# Reading an antibody interface on GroES

A tyrosine sits in a loop of the bacterial co-chaperonin GroES, offering a binder both a broad aromatic ring and a hydroxyl group. The site around it includes serines, a loop rich in charged residues and a small hydrophobic patch. What should an antibody bring to such a mixed surface?

The GroES target sequence: MSVRPLHNKILVERDEAEGRTESGIYLPESSKDRPKTGTIKAVGDGSLNTETGERIPLTVKAGDRVIFSSYAGTEIKLDGEELLIMSEDDILAIID

The starting antibody Fv, with its heavy and light variable domains: VH: EVQLVESGGGLVQPGGSLKLSCAASGFTFSDYDINWVRQAPGKGLEWVARIEDKITFYDTYYADSVKDRFTISRDDSKNTAYLQMNNLKTEDTAVYYCARDDGETDTAFAYWGQGTLVTVSS VL: QTVVTQEPSLTVSPGGTVTLTCGSSTGAGIGGYRANWVQQKPGQAPRGLIGSTFRRSSGTPARFSGSLLGGKAALTLSGVQPEDEAEYYCLLAEPSSAVFGGGTKLTVL

In silico complex, binder last:
Amino acid sequence: MSVRPLHNKILVERDEAEGRTESGIYLPESSKDRPKTGTIKAVGDGSLNTETGERIPLTVKAGDRVIFSSYAGTEIKLDGEELLIMSEDDILAIID
Amino acid sequence: EVQLVESGGGLVQPGGSLKLSCAASGFTFSDYDINWVRQAPGKGLEWVARIEDKITFYDTYYADSVKDRFTISRDDSKNTAYLQMNNLKTEDTAVYYCARDDGETDTAFAYWGQGTLVTVSS
Amino acid sequence: QTVVTQEPSLTVSPGGTVTLTCGSSTGAGIGGYRANWVQQKPGQAPRGLIGSTFRRSSGTPARFSGSLLGGKAALTLSGVQPEDEAEYYCLLAEPSSAVFGGGTKLTVL
């Protein structure tokens, strides 16, 4: 199953917490359990300009690594993966 | 061991000012949001302010009851957060706690200081 | 402004099960909020129990569980112990604000 965000919504996969291995083994000196950074998996088509009928594209794109606000978005579970769906407005920065 | 220690409380007249400190140890301070929460005598908890961590640009947020009178700040080099309280009112009388928060983890609001009492009375 | 509503008090027998609820004044339920549960015993500082609606904090006994129930956040204690007698606060948070409920005083008789 795939999820396609609408309008200015984006689908984000949160980064792994520092100090946690790919196997999920928790390290004693780990930093935050759930970092406020992640990778965009999908973006919506943009907000509709009701005067022109055209979509205003999002500034972010799939593959971008981003920083987002504390408490941003709604958690969803898709095929066993935990993901966030949030507004582009919740994105604070793109990490180059 | 995670520790948070508040200081700076005391007795002040209405209209006065106080600056509270929250000294932190036992964790990487710059990785966490810090909240101030207060509790008036015999009452429940009231969220006051949050300052976000380094990665989220130290953004600040305030409860409407204290907006424009209180200023939250932090100095990561000293592992300390602050709450500058101006134009104090009798309804600001409370124990003030600082609490560690990283936004949405199982450690969110898990760790609190012991509190510092602010009494605003003529 | 959002008001967070909790039961003022509840009573449970040792070994029993009790569920505390936390609702928002908006009437749409708490689906967009992250709920946190905080315990405070008399004369002590508060202590976090549950974050992100479902997640137990490190050191929170397994008898505490967080859930969603009928559009409200819920804290369920199964196999209640005498030391669970405390006041329990719900905090609903979003990026720009956070609001505590009035607290539920849990009495264990």

All structures and binding outcomes discussed here come from computation, and none has been measured. Residues are numbered sequentially along each chain rather than by an antibody convention, and the target's tyrosine is Tyr71. Each variant is built on the best design so far and compared with it.

## 1. Heavy T56Y and F57L

What happens in CDR-H2 if heavy T56Y adds an aromatic ring while heavy F57L removes the one next door?

Result: The variant ranks worse, and the starting design stays. Heavy Thr56 originally hydrogen-bonds to target Lys36 and rests against it and Leu92, while heavy Phe57 covers target Leu92 and Ala93. The variant cannot be placed reliably, so its contacts are unknown. Tyrosine may crowd its neighbours, or leucine may cover too little, but the pair does not separate these possibilities.

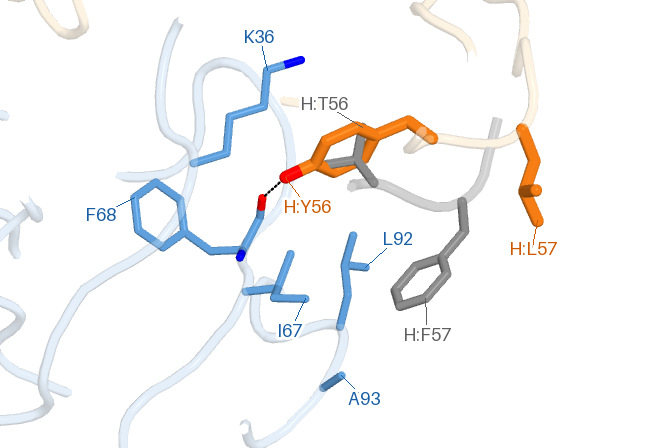
Heavy T56Y and F57L near target Lys36, Leu92 and Ala93, with old side chains in gray, new ones in orange and target residues in blue. Throughout, dashed lines are the polar contacts of just the one model drawn; the description keeps to bonds found in a majority of the models.

## 2. Heavy D53W and light A93M

How does the interface take to larger, more hydrophobic side chains, with heavy D53W in CDR-H2 and light A93M in CDR-L3?

Result: The pair is predicted to be harmful and is dropped. In the starting design, heavy Asp53 forms salt bridges with target Lys32 and Lys36, and light Ala93 touches target Tyr71. No trustworthy arrangement emerges for the variant. Tryptophan cannot pair with lysine as a carboxylate does, which is a plausible cost, although the methionine may contribute too.

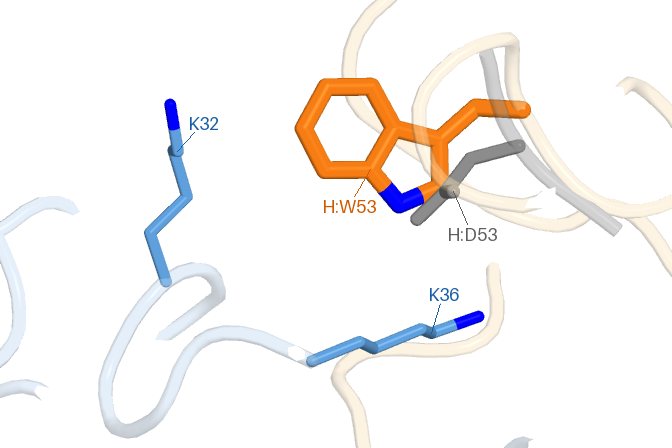
Heavy D53W beside target Lys32 and Lys36.

## 3. Heavy T56D

What does an extra negative charge in CDR-H2 do, introduced by heavy T56D alone?

Result: This variant ranks worse, so threonine remains. Heavy Thr56 offers a hydrogen bond to target Lys36 and some nonpolar surface to target Leu92. Aspartate might seem a natural partner for the lysine, yet the modelled complex is too uncertain to show any pairing. Perhaps a full charge sits poorly where polar and hydrophobic surfaces meet.

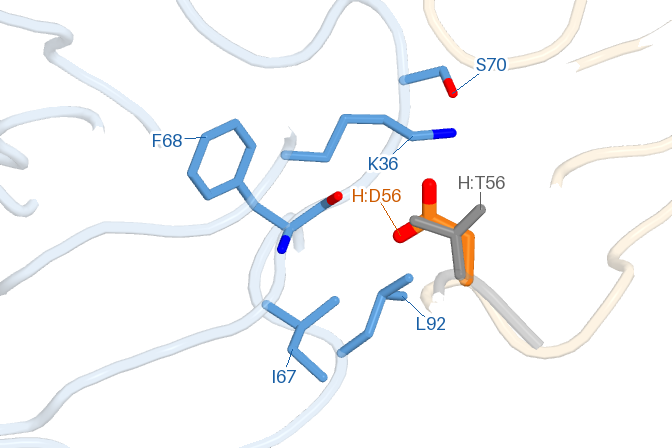
Heavy T56D laid onto the earlier design's pose, with target Lys36, Ile67 and Leu92.

## 4. Heavy G103D

Glycine gives a loop unusual freedom. What follows when heavy G103D puts an aspartate in its place in CDR-H3?

Result: The mutation is predicted to be helpful and is carried forward. The backbone of heavy Gly103 hydrogen-bonds to target Tyr71. Asp103 instead lies along target Lys32, Asp33 and Arg34, hydrogen-bonding to the backbone of Asp33 and Arg34. Carboxylates are good partners for backbone amides, and this hold on the charged loop may explain the gain.

The pose also shifts. Heavy Phe57 takes over contact with target Ile67 from heavy Ile55, and heavy Glu104 gives up its salt bridge with target Arg14 and comes up against target Asp33.

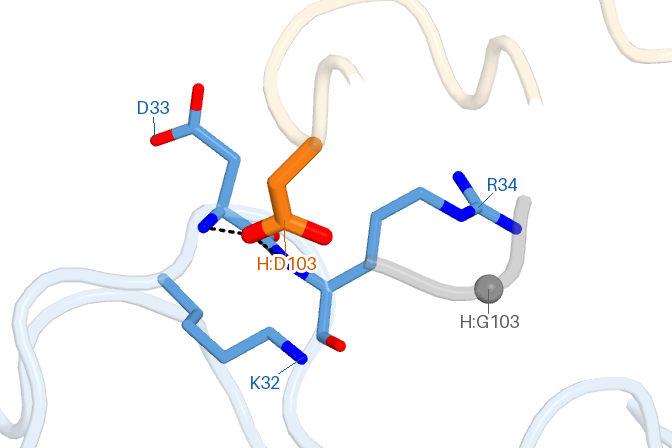
Heavy G103D with target Lys32, Asp33 and Arg34, the old binder laid onto the new pose.

## 5. Heavy D33Y

Turning to CDR-H1, what comes of trading a short acid for a large aromatic through heavy D33Y?

Result: The variant ranks far worse and is set aside. Heavy Asp33 makes a salt bridge with target Lys36 and a hydrogen bond with target Ser70, linking separate stretches of the site. With tyrosine there, the antibody has no dependable placement. Both the lost charge and the added bulk are reasonable suspects.

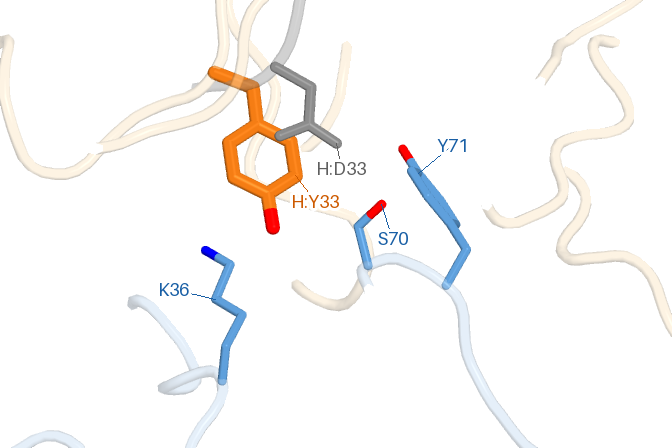
Heavy D33Y near target Lys36, Ser70 and Tyr71.

## 6. Light A93V and E94T

Suppose CDR-L3 receives neighbouring beta-branched residues, through light A93V and E94T. Which way does the ranking move?

Result: The variant ranks better and becomes the best design so far. Light Val93 meets target Tyr71 as alanine does, while light residue 94 only grazes it as either glutamate or threonine. Elsewhere, light Arg34 gains contact with target Tyr71, though it also approaches the like-charged target Arg14, and light Tyr33 leaves target Glu75. A snugger enclosure of the target's tyrosine may be the benefit, but neither mutation can claim it alone.

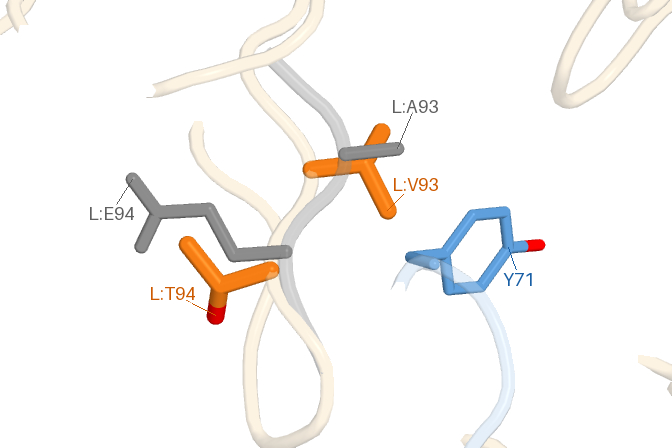
Light A93V and E94T beside target Tyr71.

## 7. Heavy A108I

What about enlarging an alanine in CDR-H3, with heavy A108I?

Result: This mutation is predicted to be very harmful, and alanine stays. Heavy Ala108 scarcely reaches target Tyr71, whereas isoleucine presses against it. Heavy Asp106 gains a salt bridge with target Arg14, and new hydrogen bonds appear elsewhere. Meanwhile, Asp106 loses its packing against target Arg34, and heavy Phe57 parts from target Ile67. These mixed changes do not readily explain so large a drop. Added contacts are no guarantee of a better ranking.

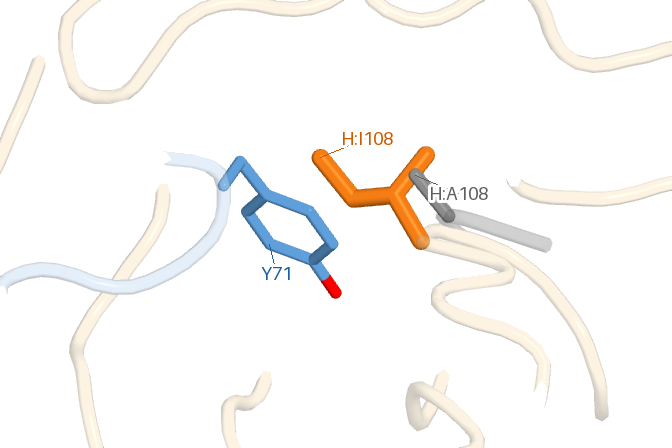
Heavy A108I next to target Tyr71.

## 8. Heavy F57V

How does a compact hydrophobic residue compare with an aromatic one in CDR-H2, as in heavy F57V?

Result: Valine ranks far worse, so phenylalanine is retained. In the best design so far, heavy Phe57 spans the hydrophobic patch of target Ile67, Leu92 and Ala93. The variant yields no credible binding geometry. Since valine is also nonpolar, the likely lesson is that this patch needs reach and breadth as well as hydrophobicity.

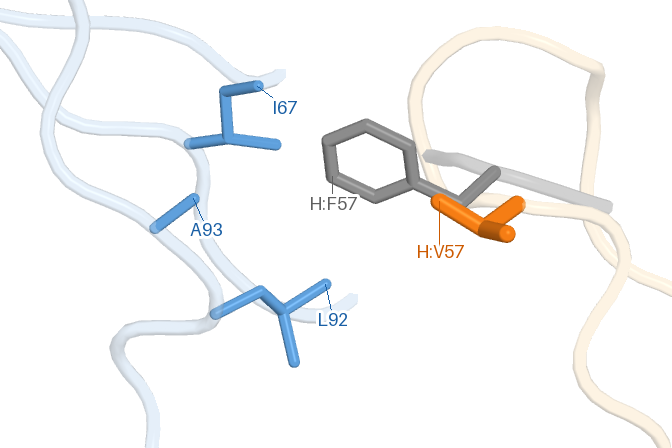
Heavy F57V with target Ile67, Leu92 and Ala93.

## 9. Heavy T56D and D103Q

What if a negative charge moves from CDR-H3 to CDR-H2, through heavy T56D and D103Q?

Result: The combination is predicted to be strongly harmful and is not kept. Beforehand, heavy Thr56 nestles against target Lys36 and Leu92, and heavy Asp103 bonds to the backbone of target Asp33 and Arg34. The new contacts cannot be read with confidence. T56D ranks worse alone in an earlier design, so it probably contributes, while glutamine's share is unresolved.

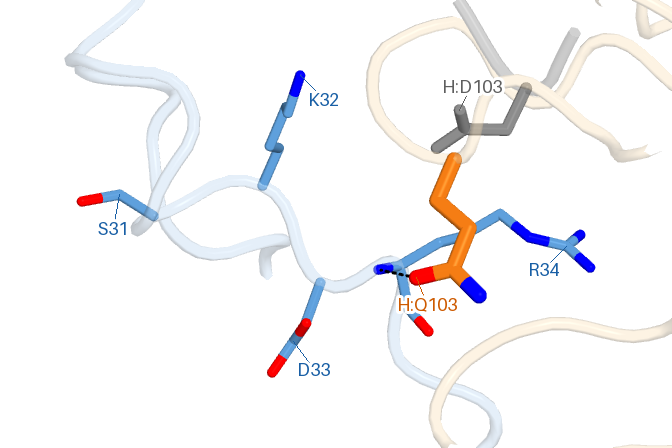
Heavy D103Q alongside target Ser31, Lys32, Asp33 and Arg34.

## 10. Heavy D33Y

With the CDR-L3 mutations now in place, how does heavy D33Y fare in CDR-H1?

Result: Once again it ranks far worse and is discarded. The mutation removes the carboxylate that engages target Lys36 and Ser70, and the prediction settles on no reliable alternative. Seeing this in both backgrounds strengthens the inference that heavy Asp33 is an anchor.

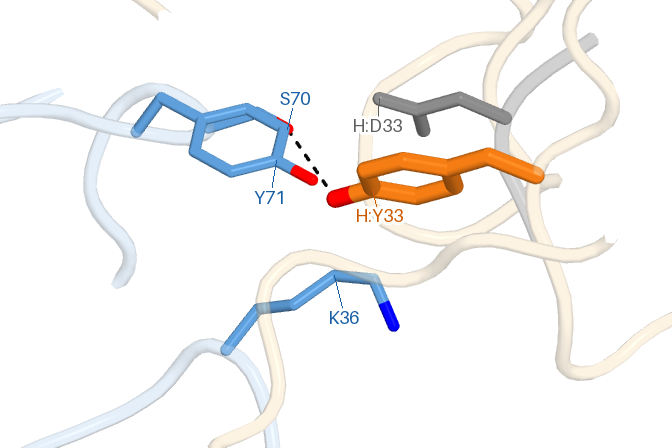
Heavy D33Y shown with target Lys36, Ser70 and Tyr71.

## 11. Heavy D103G

What happens if heavy D103G returns glycine to CDR-H3 in the present design?

Result: The reversal is predicted to be very harmful, so aspartate stays. Glycine recovers its backbone hydrogen bond to target Tyr71, and heavy Glu104 regains its salt bridge with target Arg14, while exchanging one acidic target neighbour, Asp33, for another, Glu75. Gone are the aspartate's bonds to the backbone of target Asp33 and Arg34. That hold on the loop appears to be worth more than the restored contacts.

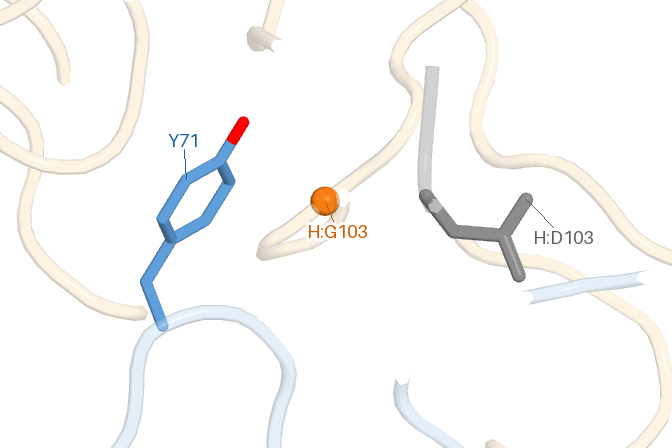
Heavy D103G near target Tyr71, the old binder laid onto the new pose.

## 12. Heavy E52K

Heavy E52K reverses a charge in CDR-H2. What should we expect?

Result: Lysine ranks far worse and is not adopted. Heavy Glu52 hydrogen-bonds to target Ser70, whereas the lysine variant's position on the target is uncertain. Lysine can form hydrogen bonds too, so its charge may be the trouble, in a region that already holds heavy Arg50 and target Lys36.

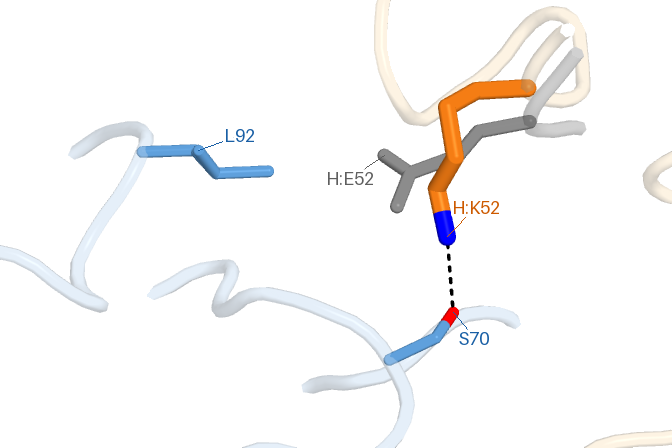
Heavy E52K with target Ser70 and Leu92.

## 13. Heavy E52F

And if the same CDR-H2 position takes a neutral ring, through heavy E52F?

Result: Phenylalanine is predicted to be helpful, and this variant is now the best design so far. The hydrogen bond to target Ser70 gives way to close packing against target Ser69 and Ser70. Burying a glutamate means stripping away water, a cost that its hydrogen bond may not repay. A ring can plausibly fill the space more cheaply, even against polar residues.

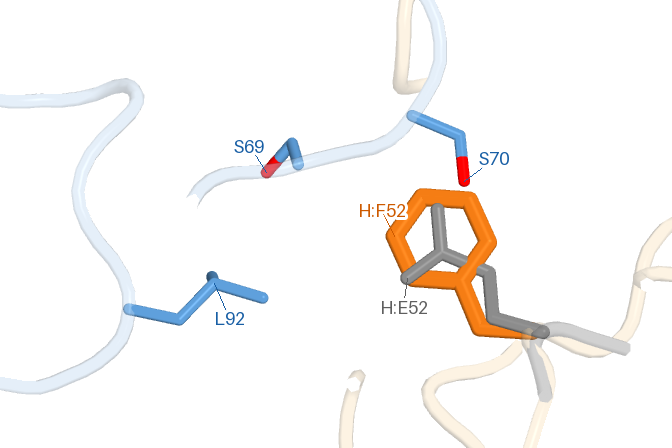
Heavy E52F with target Ser69, Ser70 and Leu92.

## 14. Heavy T56S and E104D

Heavy T56S in CDR-H2 and E104D in CDR-H3 each remove a carbon while preserving the functional group. How does the design respond?

Result: It ranks far worse, and neither mutation is kept. Heavy Ser56 retains the hydrogen bond to target Lys36 but lacks threonine's packing against Lys36 and Leu92. Heavy Asp104 still touches target Asp33, without glutamate's close approach of like charges.

Elsewhere, heavy Phe52 loses target Ser69, and heavy Asp103 loses its bond to the backbone of target Asp33, although light Arg55 gains a salt bridge with target Glu75. Threonine's missing methyl group is a tempting explanation, but the shortened acid could matter as well.

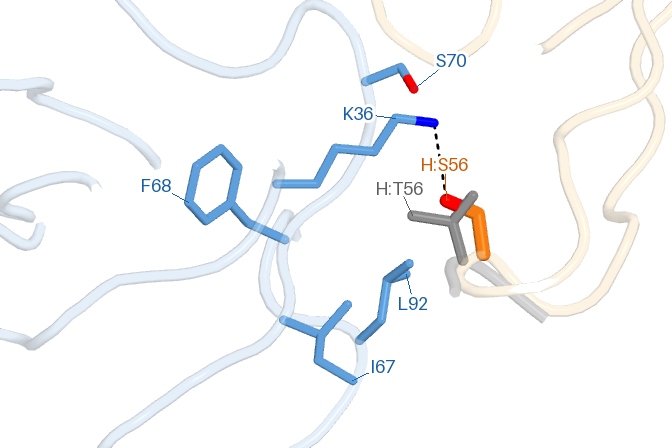
Heavy T56S among target Lys36, Ile67, Ser70 and Leu92.

## 15. Heavy F52R

Arginine has a flat end group and a positive charge. How does it compare with the CDR-H2 ring in heavy F52R?

Result: The swap is predicted to be strongly harmful, and phenylalanine remains. The ring that lies against target Ser69 and Ser70 is removed, and no convincing model of the complex emerges. Taken with the lysine variant, this suggests that heavy position 52 accepts bulk but disfavors a long, positively charged side chain.

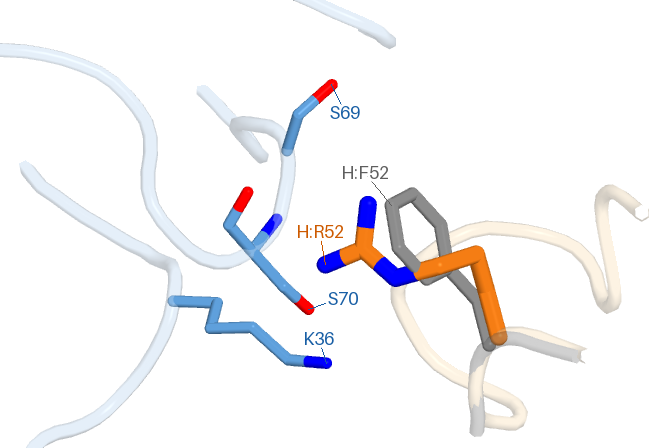
Heavy F52R laid onto the earlier design's pose, with target Lys36, Ser69 and Ser70.

## 16. Heavy T56D and D103G

What is the joint effect of heavy T56D in CDR-H2 and heavy D103G in CDR-H3?

Result: Together they rank far worse, leaving the best design so far unchanged. The variant gives up the threonine that meets target Lys36 and Leu92, along with the aspartate that follows target Lys32, Asp33 and Arg34. Its own contacts are too uncertain to describe. Each mutation ranks worse alone in an earlier design, so both probably contribute.

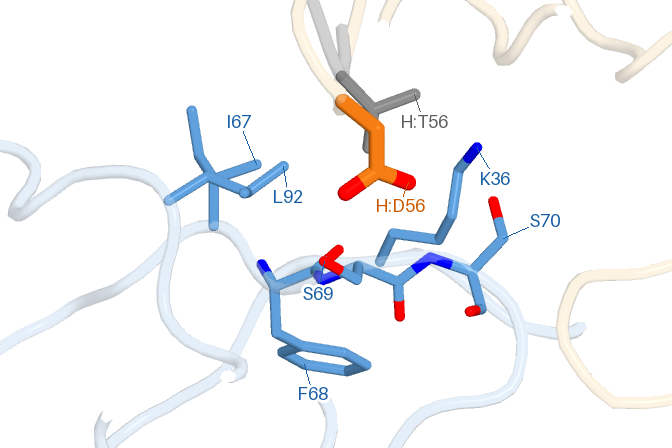
Heavy T56D laid onto the earlier design's pose, near target Lys36, Ser70 and Leu92.

## The resulting design

The best design overall has this sequence: VH: EVQLVESGGGLVQPGGSLKLSCAASGFTFSDYDINWVRQAPGKGLEWVARIFDKITFYDTYYADSVKDRFTISRDDSKNTAYLQMNNLKTEDTAVYYCARDDDETDTAFAYWGQGTLVTVSS VL: QTVVTQEPSLTVSPGGTVTLTCGSSTGAGIGGYRANWVQQKPGQAPRGLIGSTFRRSSGTPARFSGSLLGGKAALTLSGVQPEDEAEYYCLLVTPSSAVFGGGTKLTVL

It comes from variant 13 and carries heavy E52F and G103D with light A93V and E94T. It ranks far better than the start, and its interface is predicted with moderate confidence.

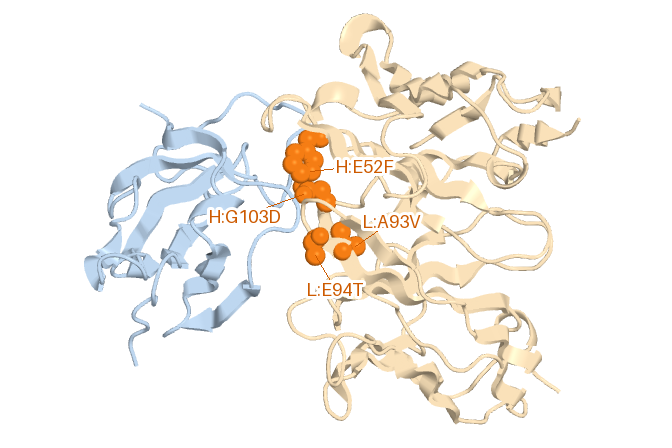
The whole final complex, with the target in pale blue, the binder in pale orange and side chains that differ from the start as orange spheres.

## What does GroES want from a binder?

Along the charged loop, the predictions favor short acids in particular places: heavy Asp33 at target Lys36 and Ser70, and heavy Asp103 at the backbone of target Asp33 and Arg34. Heavy Asp53, which pairs with target Lys32 and Lys36, fits this pattern, though it is never changed alone.

Across the uncharged surface, they favor aromatic rings, with heavy Phe57 over target Ile67, Leu92 and Ala93, and heavy Phe52 against target Ser69 and Ser70. Between target Lys36 and Leu92, the small, partly polar heavy Thr56 is preferred. Target Tyr71 is surrounded by heavy Arg50 and Asp101 and light Arg34, Val93 and Pro95, with light Val93 and Thr94 favored as a pair.

The predictions argue against positive charge at heavy 52, tyrosine at heavy 33, aspartate at heavy 56, a small side chain at heavy 57, glycine at heavy 103 and isoleucine's extra bulk at heavy 108.